The starting design is a 63-residue minibinder that has no well-defined predicted position on its target, bacterial ComA operon protein 2.

Target sequence: MTHLLETFEMSIDHQEDGLVVISMPVTDKVKQPFGYLHGGASIALGETACSLGSANLIDTTKFIPLGLEMNANHIHSAKDGRVTATAEIIHQGKSTHVWDIKIKNDKEQLITVMRGTVAIKPLK

Starting binder: SSERQREAQRLYRAAKQIKRGFEKDEVKVRMVRVGDGYEFTFTFSSAEVAEAFLKALVEKMAQ

Folding the sequences together gives this model.
């Protein structure tokens, strides 16, 4: 996950309990063959946002957040600029967190909507 | 850039440690990236909580 954040040039823009905002530039590394932002790269951005959000809510000396399920609907495409994922927690359970995620471009157009479920697993 | 990402995580966790000893609803912390710097916002549930927090912070800085 740390390598992916670096490779995709993700920036952590905002953090508070239950809310994380992460952005990345639409570089060639995150594009599909026709030159638009790859839907999978958008999903990776959203999963990173909610995984960090869950990490911020738990004792990471005892637990690890792991993506369990991510679903997405891609609405608008992007060719350049930045895309920004906003993850807001819906449910904070003992063993699962559920996040609502919206990804927008620089014009505030909706690129992707996601629902993410993060499993909270004990270390060791 | 991975150094900056680790920095952002460290800074947020450090800011949460500042409010240690207070209940979750007494002190909220928010961190926002602003250009090359950061903005931290602490929100207090009451004037009494704010005074206690600021006093504790001043005492720690004097050490």
């Amino acid at each position: 996950m740390t390598h992916l954040l670096e490779t995709f040039e993700m920036s952590i823009d905002h953090q508070e309990d239950g809310l994380v905002v992460i952005s990345m530039p639409v570089t060639d590394k995150v594009k599909q063959p026709f030159g638009y932002l790859h839907g999978g790269a958008s999903i990776a951005l959203g999963e990173t946002a909610c995984s960090l959000g869950s990490a911020n809510l738990i004792d990471t000396t005892k637990f690890i957040p792991l993506g369990l399920e991510m679903n997405a609907n891609h609405i608008h495409s992007a060719k350049d600029g930045r895309v920004t994922a906003t993850a807001e927690i819906i449910h904070q359970g003992k063993s699962t967190h559920v996040w609502d995620i919206k990804i927008k471009n620089d014009k505030e157009q909706l690129i992707t909507v996601m629902r993410g479920t993060v499993a909270i697993k004990p270390l060791k | 850039s991975s150094e900056r990402q680790r920095e952002a995580q460290r800074l947020y966790r450090a800011a949460k440690q500042i409010k240690r000893g207070f209940e979750k609803d007494e002190v909220k912390v928010r961190m926002v990236r602003v250009g090359d710097g950061y903005e931290f916002t602490f929100t207090f549930s009451s004037a009494e909580v704010a005074e206690a927090f600021l006093k504790a912070l001043v005492e720690k800085m004097a050490q």

All structures and binding effects here come from a computer model, with nothing measured experimentally. Each step makes substitutions in the parent sequence, the best binder up to that point.

Would you expect Q9→Y with Y12→H to help this binder engage the target?

No, the pair is predicted to hinder engagement. Both substitutions place polar rings on the binder's first helix, but neither version docks reliably, so contacts cannot explain the loss.

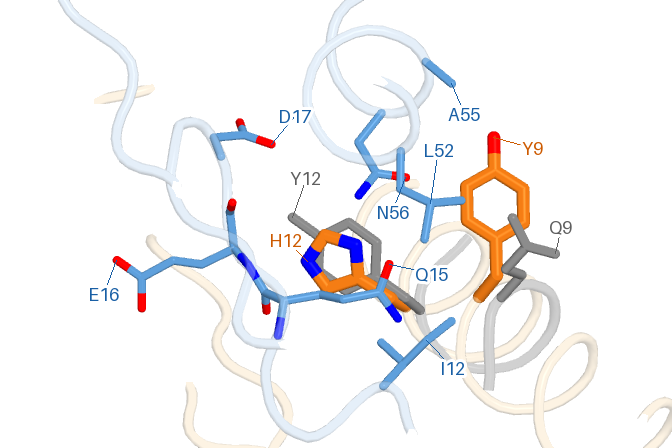
Q9→Y and Y12→H near target Q15, D17, L52 and N56, with old side chains gray, new ones orange and target residues blue. Here and below, any dashes link polar atoms that lie close in one sampled model; the text goes by what most predictions agree on, which may be fewer bonds.

Would R30→K be considered an affinity-maturing change?

No, predicted affinity stays about flat, and the parent sequence is retained. On the binder's first strand, K30 now has a defined place against target H14 and E16, but exchanging one long, positive side chain for another brings no clear gain.

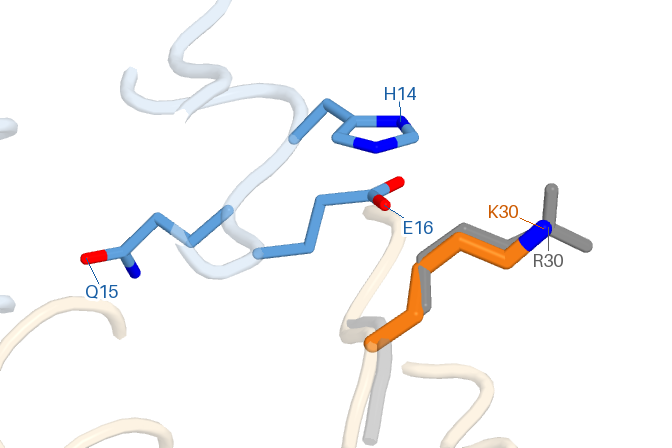
R30→K beside target H14, Q15 and E16.

I'm deciding whether to order the variant with S1→K, A8→K and Y12→H. Does it bind better or worse than the parent sequence?

Worse; modelled binding drops. The amino terminus and first helix each gain a positive charge, and the binder's placement remains uncertain. Y12→H appears in both losses so far, though never alone.

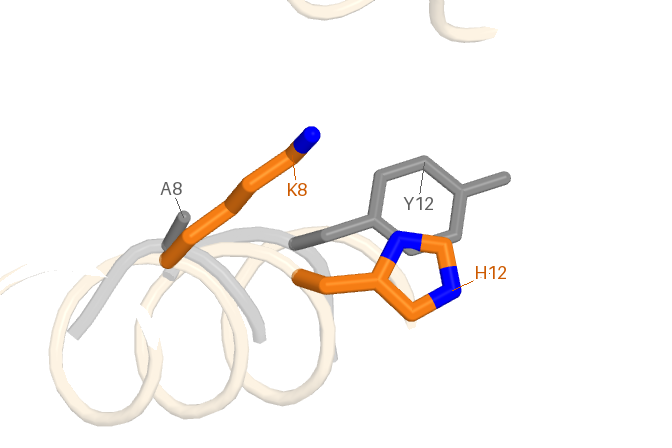
Y12→H and A8→K, with the old binder laid onto the new pose.

Would Q5→M with Y12→A make a stronger or a weaker candidate?

Weaker, the model suggests. The helix trades an amide for a hydrophobic side chain at position 5 and loses its ring at 12. There are no dependable contacts to show which matters.

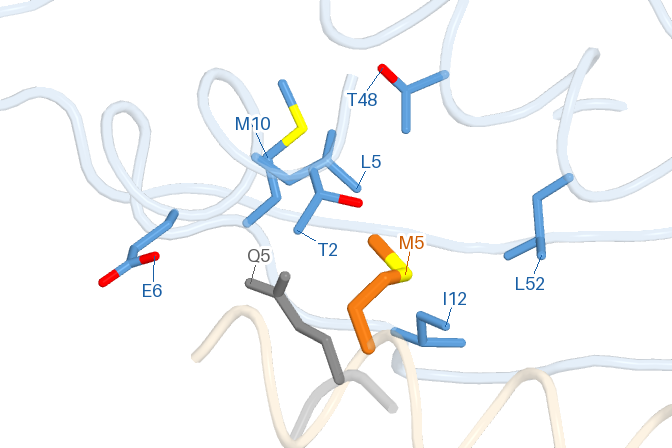
Q5→M near target L5, E6, M10 and I12.

Claim: the variant with S2→R and Y12→N binds about as well as the parent sequence. True or false?

False; it is predicted to bind worse. The helix gains a charge near its start and a small amide in place of tyrosine, and still finds no settled position. Suspicion grows around position 12.

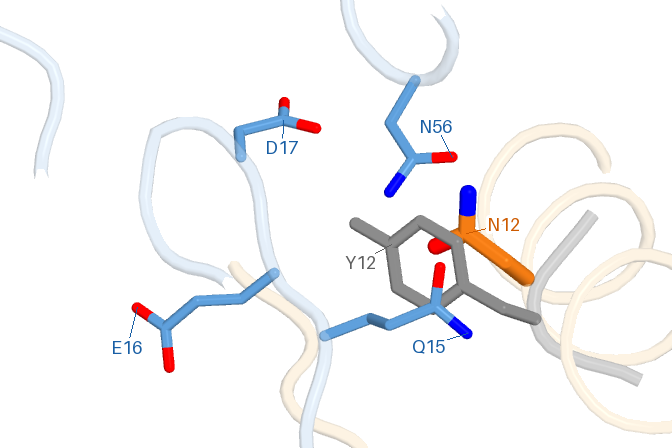
Y12→N near target Q15, E16, D17 and N56.

Do Q5→A and Y12→K make this a better binder?

No, a worse one in the model. One helix side chain shrinks to a methyl group, while the aromatic one becomes flexible and charged. Docking is again too uncertain to supply a reason.

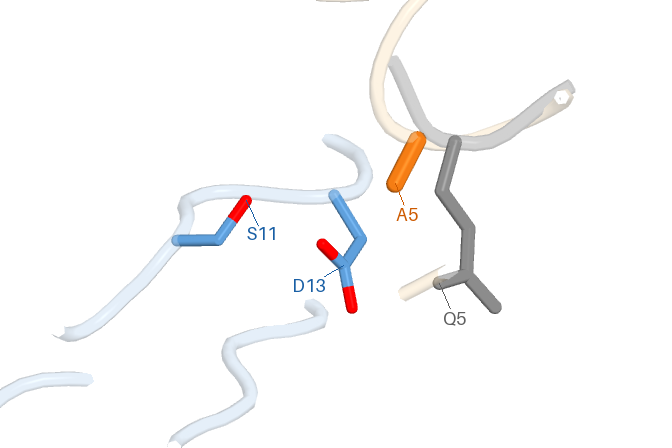
Q5→A near target S11 and D13, with the old binder laid onto the new pose.

Would you expect Y12→A alone to help the binder engage?

No, it should hinder engagement, according to the calculation. Contacts remain unresolved, but this step isolates position 12 and suggests that tyrosine offers something alanine cannot, perhaps a broad packing surface. The starting design is still the parent sequence.

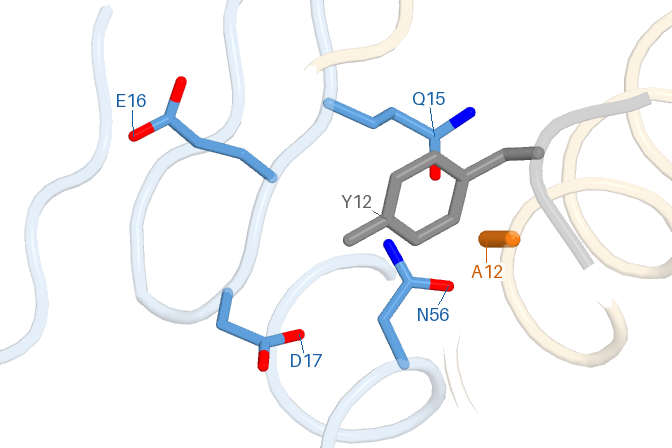
Y12→A near target Q15, E16, D17 and N56.

Would Q5→E with K16→R count as affinity maturation?

Yes, predicted affinity rises, and both substitutions enter the parent sequence. The helix now has a defined position. Binder E5 rests against target S11 and I12 and hydrogen-bonds to the I12 backbone. Binder R16 lies against target D17 and N56, forming a salt bridge with the former and a hydrogen bond to the latter's backbone. Anchors three turns apart may steady the helix, but this step cannot divide the credit.

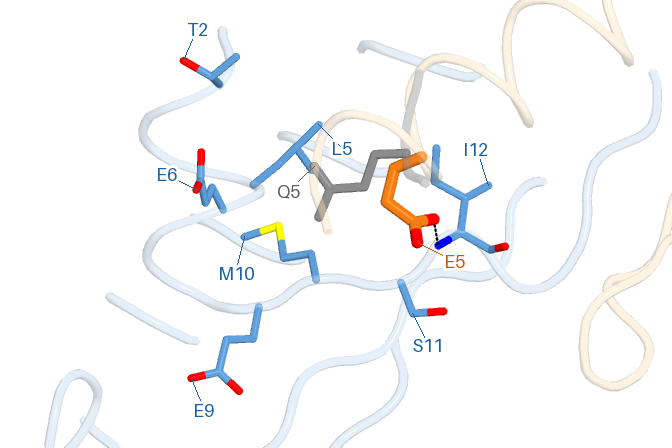
Q5→E near target M10, S11 and I12.

Suppose I order R16→K. Does it bind better or worse than the parent sequence?

Worse; computed binding drops, so R16 stays. Lysine preserves the salt bridge to target D17 and the bond to the N56 backbone, but loses the packing against both. Arginine's broad, flat guanidinium group probably fits more closely in this sequence.

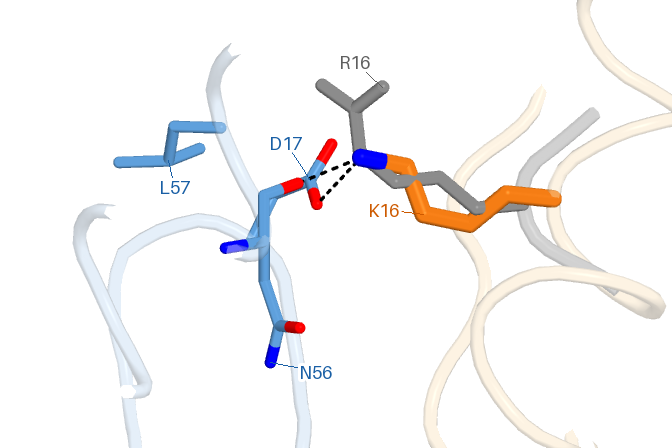
R16→K beside target D17, N56 and L57.

Would the variant with Q9→F and R30→L be a stronger or a weaker candidate?

Weaker, by prediction, and it is set aside. Binder position 9 shifts from target L52 to I12, while L30 touches target H14 and E16 as arginine did. Binder R20 and M31 gain contacts, but hydrogen bonds to target E6, I12 and Q15 disappear elsewhere. Those losses may outweigh the gains, and leucine may be a poor partner for two polar residues.

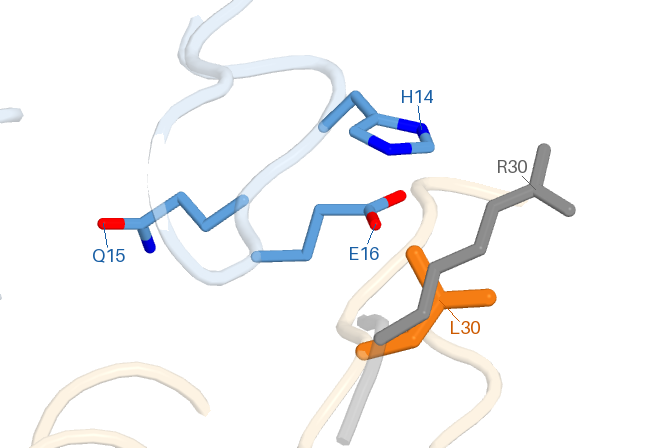
R30→L beside target H14, Q15 and E16.

Claim: the variant with S2→F, E5→L and Q9→F binds about as well as the parent sequence. True or false?

True, they are predicted to bind about equally, and the parent sequence stands. Binder F2 spreads over target L5, E6 and E9, binder L5 meets target I12, and F9 reaches both I12 and L52. The hydrogen bonds from binder positions 2 and 5 are lost, among other shifts. Added hydrophobic contact seems only to offset the polar contact given up.

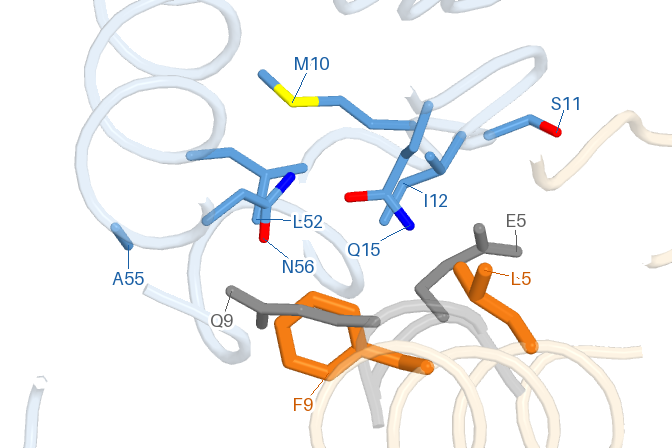
Q9→F and E5→L near target S11, I12, Q15 and L52.

Do E5→K and V32→F make this a better binder?

No, it is expected to be worse, and neither is kept. Binder K5 leaves target S11 and I12 for L5 and M10, bonding to the M10 backbone instead. On the strand, F32 touches target H14 as valine did, but R30 loses its H14 contact and R33 its bond to the I12 backbone. Either the redirected lysine or the bulkier ring could be responsible.

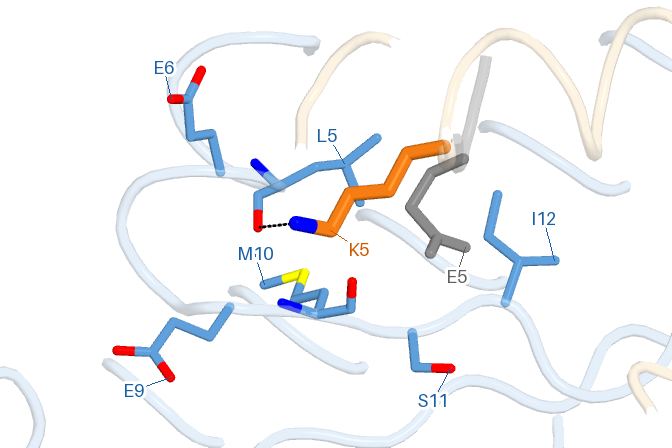
E5→K near target L5, M10, S11 and I12.

Would you expect R6→T with R16→H to help engagement?

No, modelled engagement seems unaffected, so the parent sequence is unchanged. On the helix, T6 gives up arginine's contact with target T2. H16 loses the salt bridge to target D17 but retains the packing and backbone bond at N56. New contacts from binder R20 and M31 may compensate, which suggests that the bridge is not indispensable.

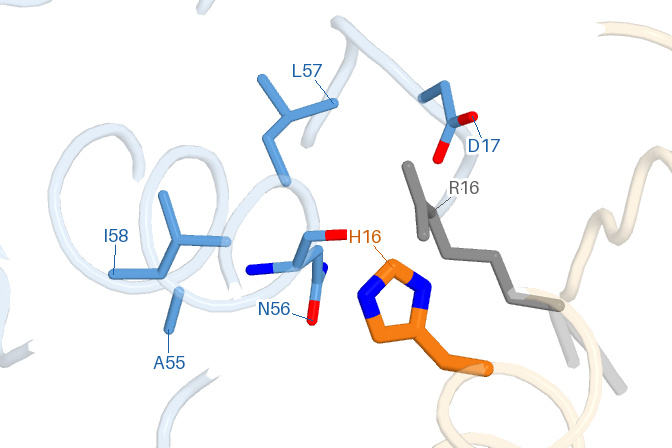
R16→H near target D17, A55 and N56.

Would Y12→R be considered an affinity-maturing change?

No, it sharply erodes predicted affinity and is dropped. Binder Y12 nestles against target Q15, E16 and N56 and hydrogen-bonds to both the side chain and backbone of D17. With arginine, the binder no longer docks reliably. A positive charge might look attractive beside two acidic residues, but the shape of the six-membered ring appears to matter more.

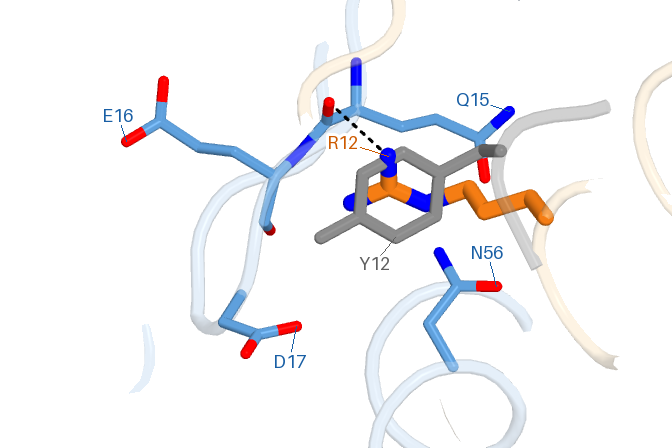
Y12→R near target Q15, E16, D17 and N56.

I'm considering a variant with Y12→F, R16→K and R30→N. Does it bind better or worse than the parent sequence?

Better; predicted binding improves, and all three are carried forward. F12 keeps a ring against target Q15 and N56 while giving up the bonds to D17, so tyrosine's hydroxyl seems dispensable. K16 maintains the salt bridge to target D17 and the contacts with N56. N30 hydrogen-bonds to target H14 and E16, where arginine only rested against them.

Those new bonds are a plausible source of the gain, especially as R16→K alone was unfavorable. However, other contacts shift too, and neither F12 nor N30 is tested separately.

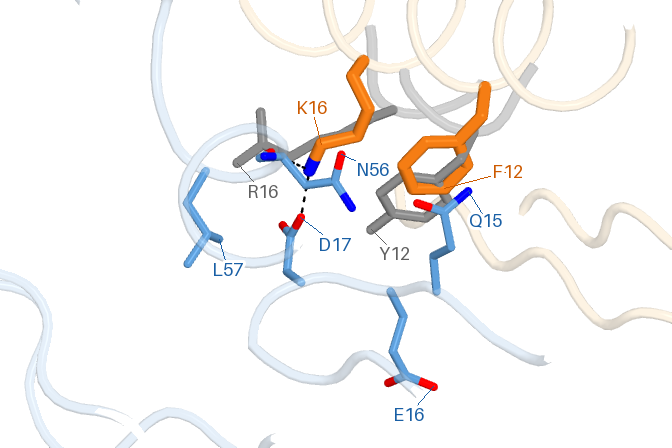
Y12→F and R16→K near target Q15, D17 and N56.

Would E5→L, K16→H and R33→L give a stronger or a weaker candidate?

Weaker, it seems from the model, so none is adopted. Binder L5 still touches target I12 but cannot hydrogen-bond through its side chain. H16 replaces the salt bridge to target D17 with a hydrogen bond. On the strand, L33 retains backbone pairing with target D13 and removes a positive charge near target R82, but forfeits the D13 salt bridge. The combined polar losses probably outweigh any relief from repulsion.

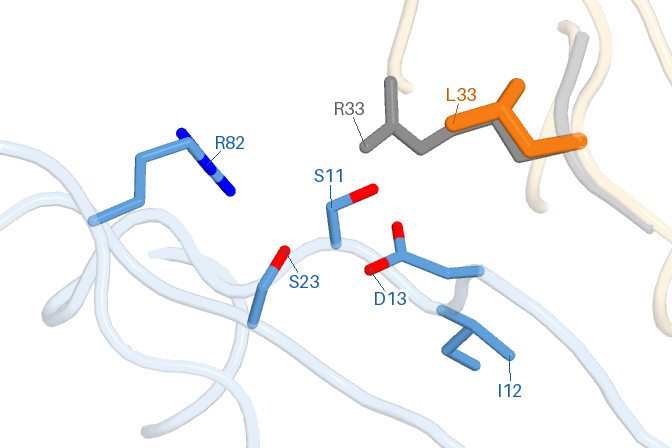
R33→L near target S11, D13 and R82.

Claim: the E5→Q variant and the parent sequence bind about equally. True or false?

False; the variant is predicted to bind far better and becomes the parent sequence. Q5 keeps the packing against target S11 and I12 and now hydrogen-bonds to the backbone of M10 as well as I12. A charged glutamate can only accept hydrogen bonds, whereas the similarly sized glutamine can also donate them. That likely suits a stretch of backbone offering both NH and carbonyl groups.

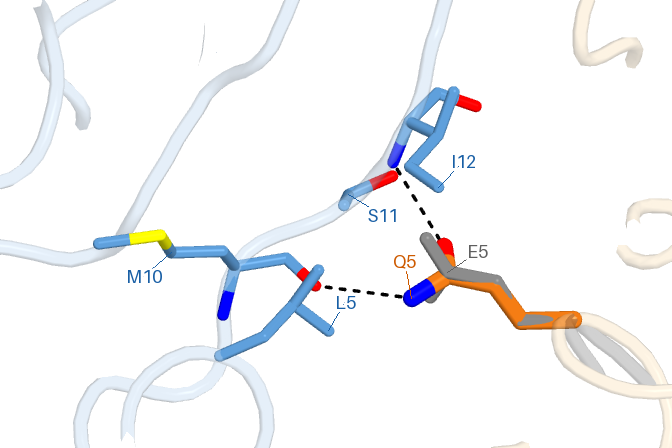
E5→Q beside target L5, M10, S11 and I12.

Do Q5→E, Q9→E and R33→Q make this a better binder?

No, a far worse one by prediction, and they are discarded. In the parent sequence, Q5 bonds to target M10 and I12, Q9 to target Q15, and R33 to target S11 and D13. The variant sits differently, with none of the three positions holding a stable contact. Every substitution makes the binder more negative, which may be costly beside this acidic surface, and E5 alone already compares poorly with Q5.

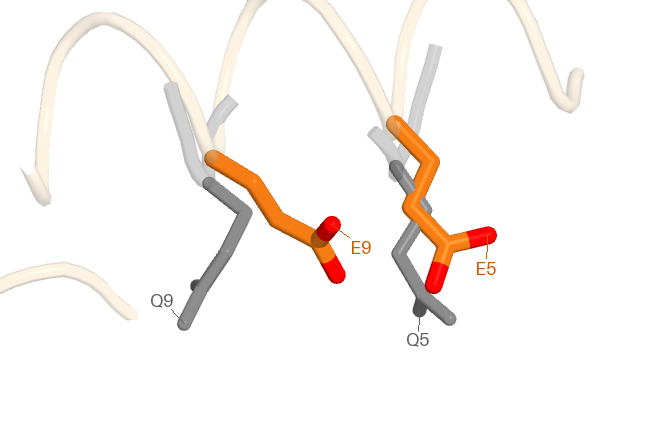
Q5→E and Q9→E, with the old binder laid onto the new pose.

The best design overall comes from the E5→Q step: SSERQREAQRLFRAAKQIKRGFEKDEVKVNMVRVGDGYEFTFTFSSAEVAEAFLKALVEKMAQ

It is predicted to bind far better than the starting design, with a confidently modelled interface. Because positions 5 and 16 return to their original residues, its only net substitutions are Y12→F and R30→N.

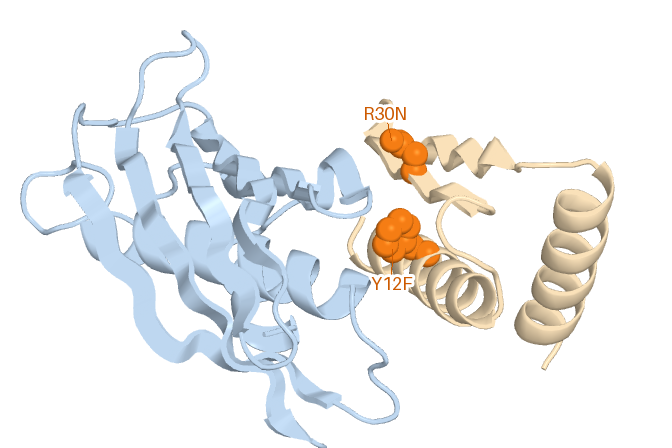
The whole final complex, with the target pale blue, the binder pale orange and the Y12→F and R30→N side chains as orange spheres.

What does this target want from a binder?

The predictions favor a helix and a strand working together. On the helix, they favor glutamine at 5 for the backbone of target M10 and I12, and a six-membered aromatic ring at 12 against target Q15 and N56. Position 16 suits a hydrogen-bond donor for the target N56 backbone, with lysine or arginine also bridging to D17. In the best design, binder R6 and K19 add salt bridges to target E6 and D17, while binder Q9, R13 and R20 reach target Q15, N56 and D59, respectively.

On the strand, binder M31 and R33 pair their backbones with target Q15 and D13, and V32 rests on target H14. A short amide at 30 appears to suit target H14 and E16, although its benefit is seen only in combination.

The predictions argue against alanine, asparagine, histidine or a positive residue at 12, and against making the contact face much more negative. Variants that exchange polar interface residues for hydrophobic ones at best break even.